Scientist: The target is the class Ib ribonucleoside-diphosphate reductase glutaredoxin subunit from Bacillaceae, or possibly one domain of it.

Target sequence: MDHKVIIYTSDQCSKSQILKNYLDEWNVAYEERNVNENQQYLQELQDQGIYATPTVFIGEQIFQGLLVDRIKQELNI

Starting nanobody, numbered sequentially: QVQLVESGGGLVQAGGSLRLSCAASGISISYFVMAWYRQDPGKQRALVARINRVDITNYDDSVKGRFTISRDNAKNTVHLQMNSLKPEDTAVYYCNANFAPRGLEYWGQGTQVTVSS

Backbone model:
Amino acid sequence: MDHKVIIYTSDQCSKSQILKNYLDEWNVAYEERNVNENQQYLQELQDQGIYATPTVFIGEQIFQGLLVDRIKQELNI
Amino acid sequence: QVQLVESGGGLVQAGGSLRLSCAASGISISYFVMAWYRQDPGKQRALVARINRVDITNYDDSVKGRFTISRDNAKNTVHLQMNSLKPEDTAVYYCNANFAPRGLEYWGQGTQVTVSS
Repeated sequence: MDHKVIIYTSDQCSKSQILKNYLDEWNVAYEERNVNENQQYLQELQDQGIYATPTVFIGEQIFQGLLVDRIKQELNI
Repeated sequence: QVQLVESGGGLVQAGGSLRLSCAASGISISYFVMAWYRQDPGKQRALVARINRVDITNYDDSVKGRFTISRDNAKNTVHLQMNSLKPEDTAVYYCNANFAPRGLEYWGQGTQVTVSS
């Protein structure tokens, strides 16, 4: 798996923190784009038709919400 | 190799219509925000119309009600229907594909649209 894991998160979202906790536990490198820290990140999601956090991008795959089992399967862990 | 190929440009009288097409290869456009930009000599490219992954559209104010962007994911094509054309619509029009979460952006070579009085 050579695709970077990109996550979009927000400050007032417990699912975002739970997602980060899982990724940290799994030792998965990821780039966090916090929509509260930069409005451009929110626009990036909306331009993709996505209106919620957390959202995970792995390659061309998009995982909206806290889809732990699906994300583990995509990462083969 | 990703390639976007525009077609459908040309010379048309004011008040007329053109339909631009953009055929993509090397990517599936279904994941991309697709857009048409225009470029006037000596200026930066300016957004004309865009369509996101779930077919929500945005238009520059100068073309609202006259231009319509659409996508066909099965044929991997994007279109710009240009109606009620004015001489000020004259420009080179470019197809753009953008997937910001991965920093991917692709451009076509452009097609000339010329609207005569």

Colleague: The structures and every shift in binding are computed predictions, unconfirmed by measurement.

Scientist: What happens with R to Y at position 50 and N to T at position 52, in the binder's CDR2?

Colleague: That variant ranks far worse than the starting design, our first reference. R50 forms a salt bridge with target D47, and N52 rests against the same residue. Tyrosine cannot replace that positive charge, but with no reliable pose for the variant, neither swap can be singled out.

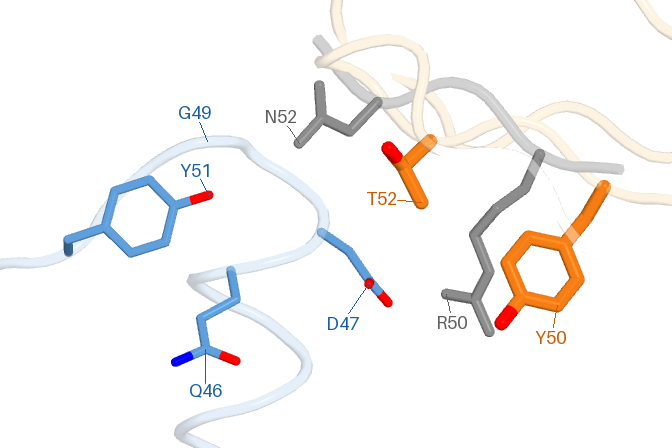
Swaps R to Y at 50 and N to T at 52 near target D47, with old side chains gray, new ones orange and target residues blue. In every panel, a dashed line is a polar contact in that particular model; the description keeps to bonds found in a majority of the models.

Scientist: And R to K at position 50, with P to I at 101 and R to Y at 102 in CDR3?

Colleague: It ranks better and becomes the reference. I101 keeps proline's contacts with target Y8 and F57 and its backbone hydrogen bond to R33, while adding I6 and Q48. Y102 trades arginine's bond to target H3 for hydrogen bonds to the backbone of K4, F57 and G59, and lies against K4, I6, F57 and G59.

K50 loses the salt bridge and binder A100 loses its hold on target R33 and E44, though N52 now bonds to the D47 backbone. Fuller coverage of the hydrophobic strand residues plausibly outweighs the losses.

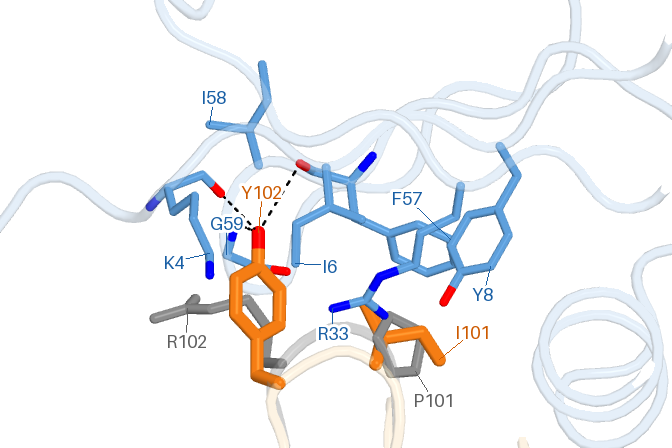
Swaps P to I at 101 and R to Y at 102, with target K4, I6, Y8 and F57.

Scientist: Next, I to K at position 56 in CDR2, with F to R at 99 and I to L at 101 in CDR3?

Colleague: This ranks far worse, and no dependable pose emerges. In the reference, I56 only grazes target Y51, while F99 and I101 both lean on Q48 and F57. A charge beside that hydrophobic patch could be costly, as could leucine's different branching.

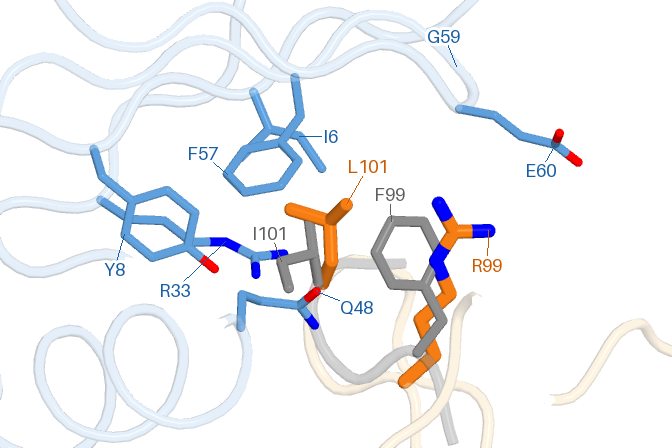
Swaps F to R at 99 and I to L at 101, with target Y8, Q48 and F57.

Scientist: Suppose F to R at position 99 comes with I to F at 101?

Colleague: Again the ranking is far worse, without a trustworthy pose. Arginine at 99 is common to both variants, which casts suspicion on it, but each also changes the isoleucine covering target I6 and Y8.

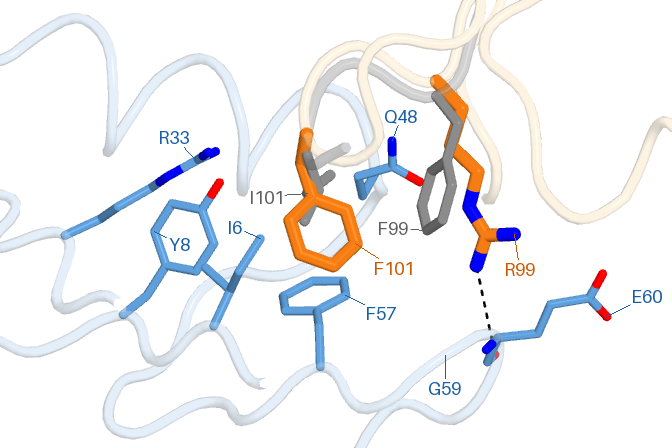
Swaps F to R at 99 and I to F at 101, with target I6, Y8 and F57.

Scientist: What about F to N at position 99 and I to P at 101?

Colleague: The pair ranks worse. N99 still touches target F57 but leaves Q48, and P101 no longer reaches I6. Binder Y31, in CDR1, picks up target Q61 and I62, but hydrogen bonds from Y31, N52 and R53 to target D47 and Q48 disappear. Smaller CDR3 side chains may unsettle the neighbouring loops.

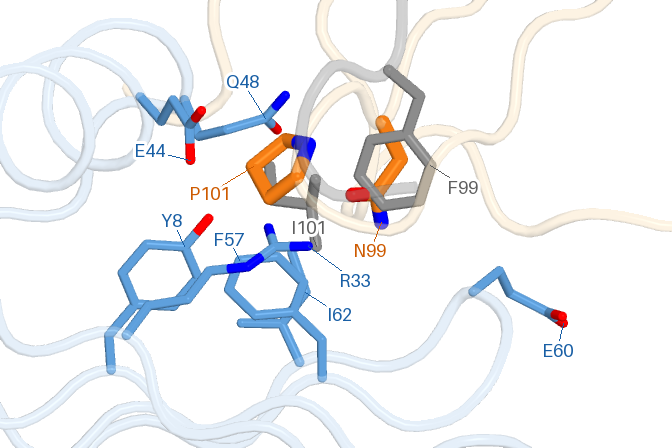
Swaps F to N at 99 and I to P at 101, with target Y8, Q48 and F57.

Scientist: In CDR2, how do R to Q at position 53 and V to G at 54 fare?

Colleague: They rank far worse. The reference's R53 bonds to the backbone of target Q48 and lies against I62, whereas V54 merely brushes Q48 and G49. Glutamine may be too short, or glycine may loosen the loop; the pose is too uncertain to tell.

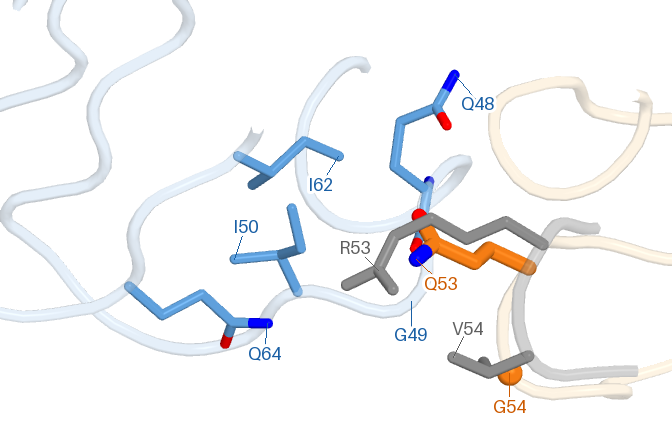
Swaps R to Q at 53 and V to G at 54, with target Q48, G49 and I62.

Scientist: Take Y to F at position 31, N to T at 52 and Y to S at 102.

Colleague: Together they rank worse. F31 preserves tyrosine's contacts with target Q48 and E60. T52 touches D47 without bonding to its backbone, and binder R53 lets go of Q48 and I62. S102 only skims target G59, giving up tyrosine's packing and hydrogen bonds, which is the most conspicuous loss.

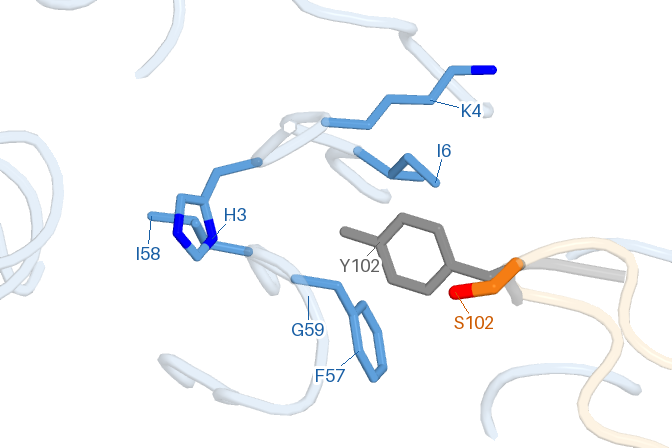
Swap Y to S at 102, with target K4, I6, F57 and G59.

Scientist: What of S to T at position 28 in CDR1, plus I to F at 101?

Colleague: That ranks far worse. Either residue at 28 hardly meets target E60. F101 gains target E44 and L45 but loses I6, while binder R53 leaves I62 and F99 leaves Q48. The ring seems to fit differently from isoleucine, though these contacts don't fully explain so large a drop.

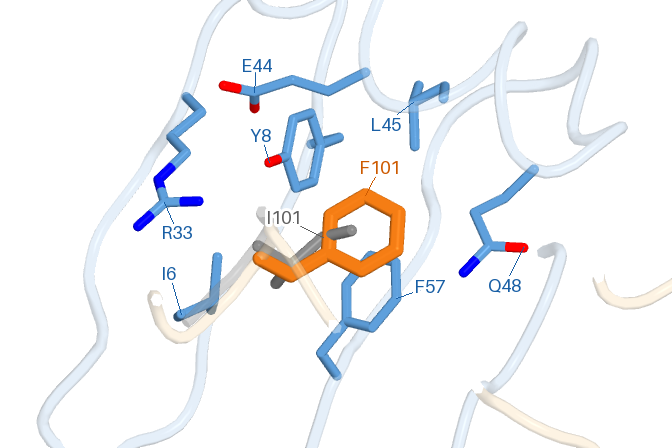
Swap I to F at 101, with target I6, Y8, E44 and L45.

Scientist: And R to Q at position 53 with F to L at 99?

Colleague: Far worse is how it ranks, with no reliable placement. Both original residues contact target Q48, so shortening them together may leave it poorly held. Glutamine at 53 has again come with a large drop, though never alone.

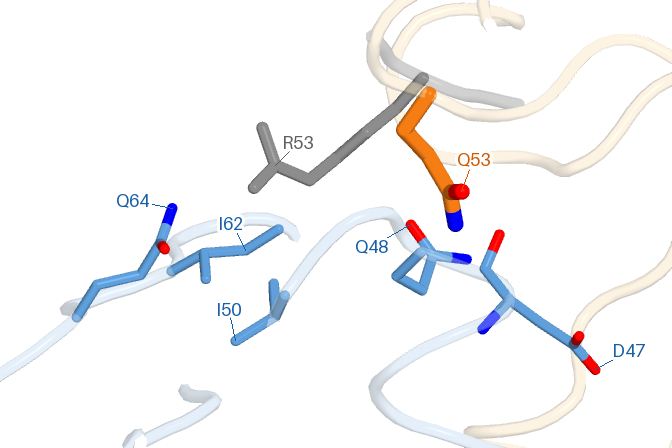
Swap R to Q at 53, laid onto the reference's pose, with target Q48 and I62.

Scientist: How about S to Y at position 28, R to Y at 53 and Y to N at 102?

Colleague: The variant ranks far worse, and its pose is unresolved. It adds bulk near target E60, replaces the flexible arginine reaching Q48 and I62, and removes the ring lying on I6 and F57. Any of these could contribute.

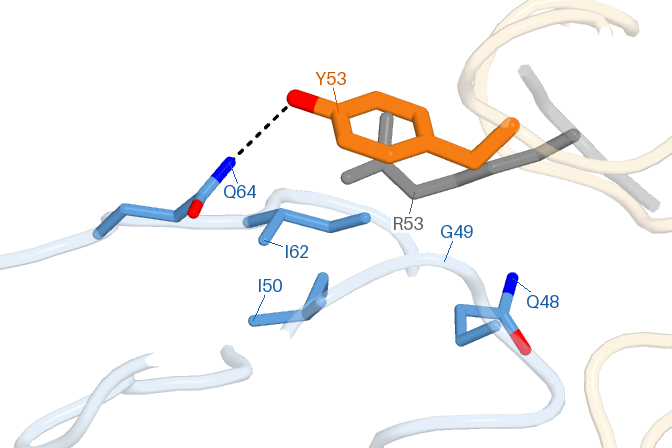
Swap R to Y at 53, with target Q48, I62 and Q64.

Scientist: Then S to K at position 28 and N to H at 52?

Colleague: These rank far worse too, with no convincing pose. Lysine near target E60 might look attractive, but S28 is only at the fringe. Histidine's ring may fit poorly where the compact N52 bonds to the backbone of target D47.

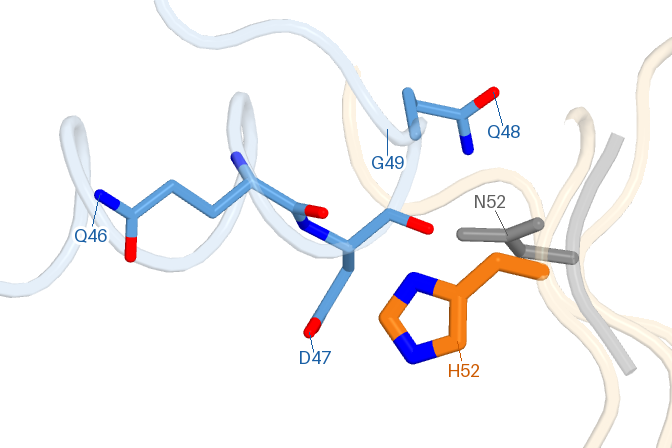
Swap N to H at 52, with target Q46, D47 and Q48.

Scientist: What comes of I to V at position 56 and Y to F at 102?

Colleague: Conservative as they look, they rank far worse. I56 has little contact with target Y51 to lose, whereas phenylalanine lacks the hydroxyl that lets tyrosine's side chain bond to the target backbone. That hydroxyl is the likelier cause, but there is no firm pose to check.

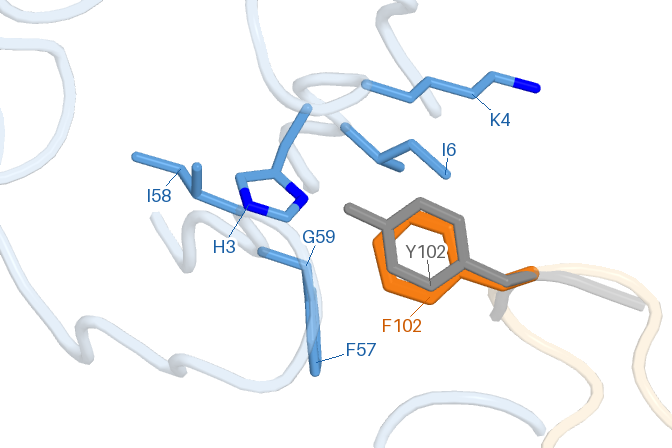
Swap Y to F at 102, with target K4, F57 and G59.

Scientist: In CDR3, what about F to Y at position 99 and A to K at 100?

Colleague: This one ranks better and takes over as the reference. Y99 stays against target Q48 and exchanges packing on F57 for a hydrogen bond to the G59 backbone. K100 lies along target E44, which alanine scarcely reached. Their opposite charges may help, although no salt bridge is modelled, and either swap could supply the gain.

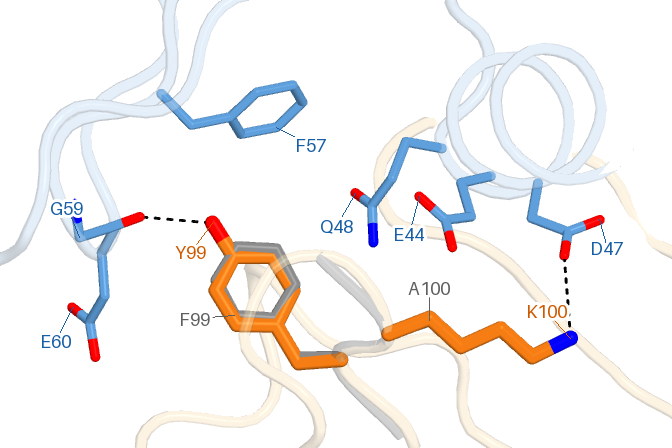
Swaps F to Y at 99 and A to K at 100, with target E44, Q48 and G59.

Scientist: And V to I at position 33 in CDR1, with I to E at 56?

Colleague: The ranking is better, so both swaps join the reference. I33 rests on target D47 as valine did, perhaps filling the space more fully. E56 turns a glancing contact with target Y51 into a hydrogen bond, as suits a carboxylate beside a tyrosine. Their separate contributions are unknown.

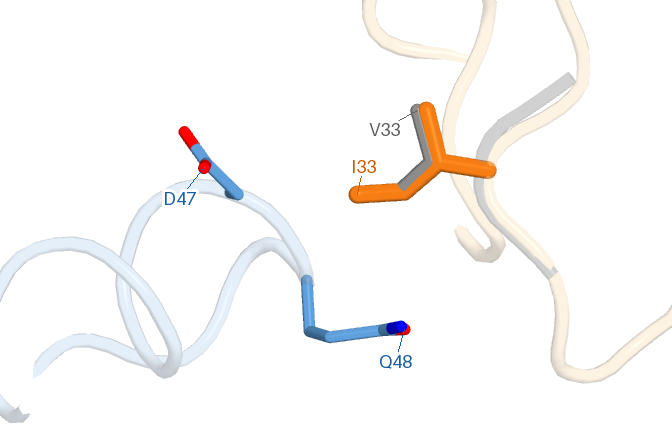
Swap V to I at 33, with target D47 and Q48.

Scientist: Consider Y to F at position 31, I to F at 101 and Y to W at 102.

Colleague: That combination ranks far worse. F31 keeps its contacts, and F101 again trades target I6 for E44 and L45. W102 adds packing on target I58 but bonds only to G59, and binder Y99 loses its own G59 bond. Larger rings apparently spread further at the expense of polar anchoring.

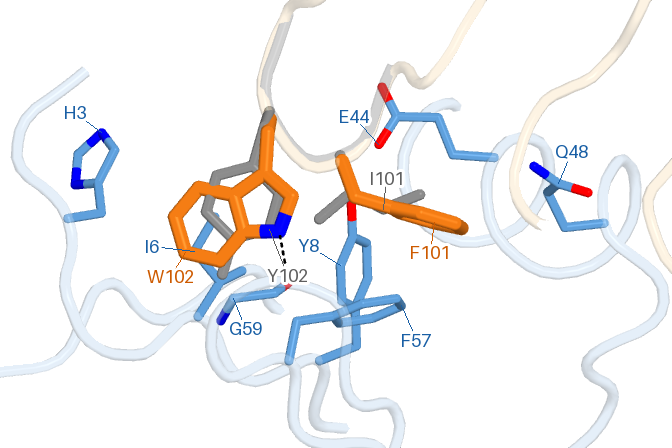
Swaps I to F at 101 and Y to W at 102, with target I6, F57 and G59.

Scientist: What do N to T at position 52 and R to Y at 53 do?

Colleague: They rank far worse. T52 touches target Q48 instead of bonding to the D47 backbone. Y53 still lies on Q48 and I62 but drops the bond to the Q48 backbone. Binder K50 gains a salt bridge with D47, which does not seem to compensate for the lost hydrogen bonds.

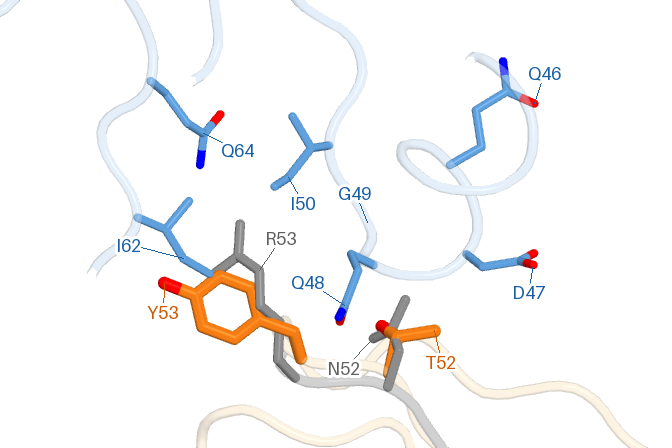
Swaps N to T at 52 and R to Y at 53, with target D47, Q48 and I62.

Scientist: And E to I at position 56, Y to N at 99 and I to P at 101?

Colleague: The result ranks far worse. I56 gives up the bond to target Y51, N99 touches F57 and bonds to the backbone of E60 rather than G59, and P101 loses I6. Binder S28 and Y31 gain bonds to target E60 and Q61, but Y31 loses its bond to Q48 and Y102 its bond to F57. The losses probably add up.

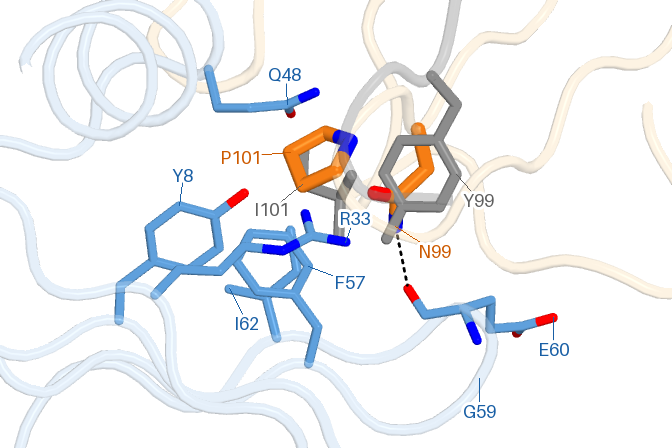
Swaps Y to N at 99 and I to P at 101, with target F57, G59 and E60.

Scientist: Which design is best overall, and what does this target want?

Colleague: The best is the reference carrying I33, K50, E56, Y99, K100, I101 and Y102. It ranks far better than the start, with a confidently predicted interface: QVQLVESGGGLVQAGGSLRLSCAASGISISYFIMAWYRQDPGKQRALVAKINRVDETNYDDSVKGRFTISRDNAKNTVHLQMNSLKPEDTAVYYCNANYKIYGLEYWGQGTQVTVSS

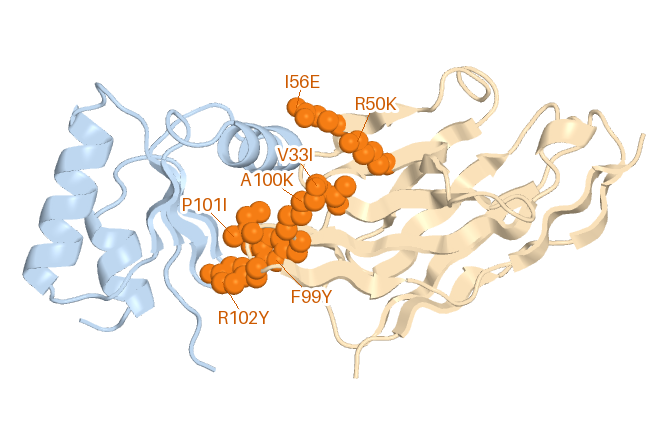
The final complex, with target pale blue, binder pale orange and side chains that differ from the start as orange spheres.

Colleague: In CDR3, the predictions favor isoleucine at 101 over the target's I6, Y8 and F57, flanked by tyrosines at 99 and 102 that bond to exposed target backbone, with K100 against E44. Around target D47 and Q48, they favor binder N52 and R53 for hydrogen bonds to the backbone, supported by Y31 and a branched hydrophobic residue at 33. Binder E56 supplies a polar partner for target Y51, while a salt bridge from position 50 appears dispensable.

They disfavor variants that replace N52 or R53, put arginine or a smaller residue at 99, use phenylalanine or proline at 101, or change Y102. Since the swaps always come in groups, these preferences are inferences about individual positions.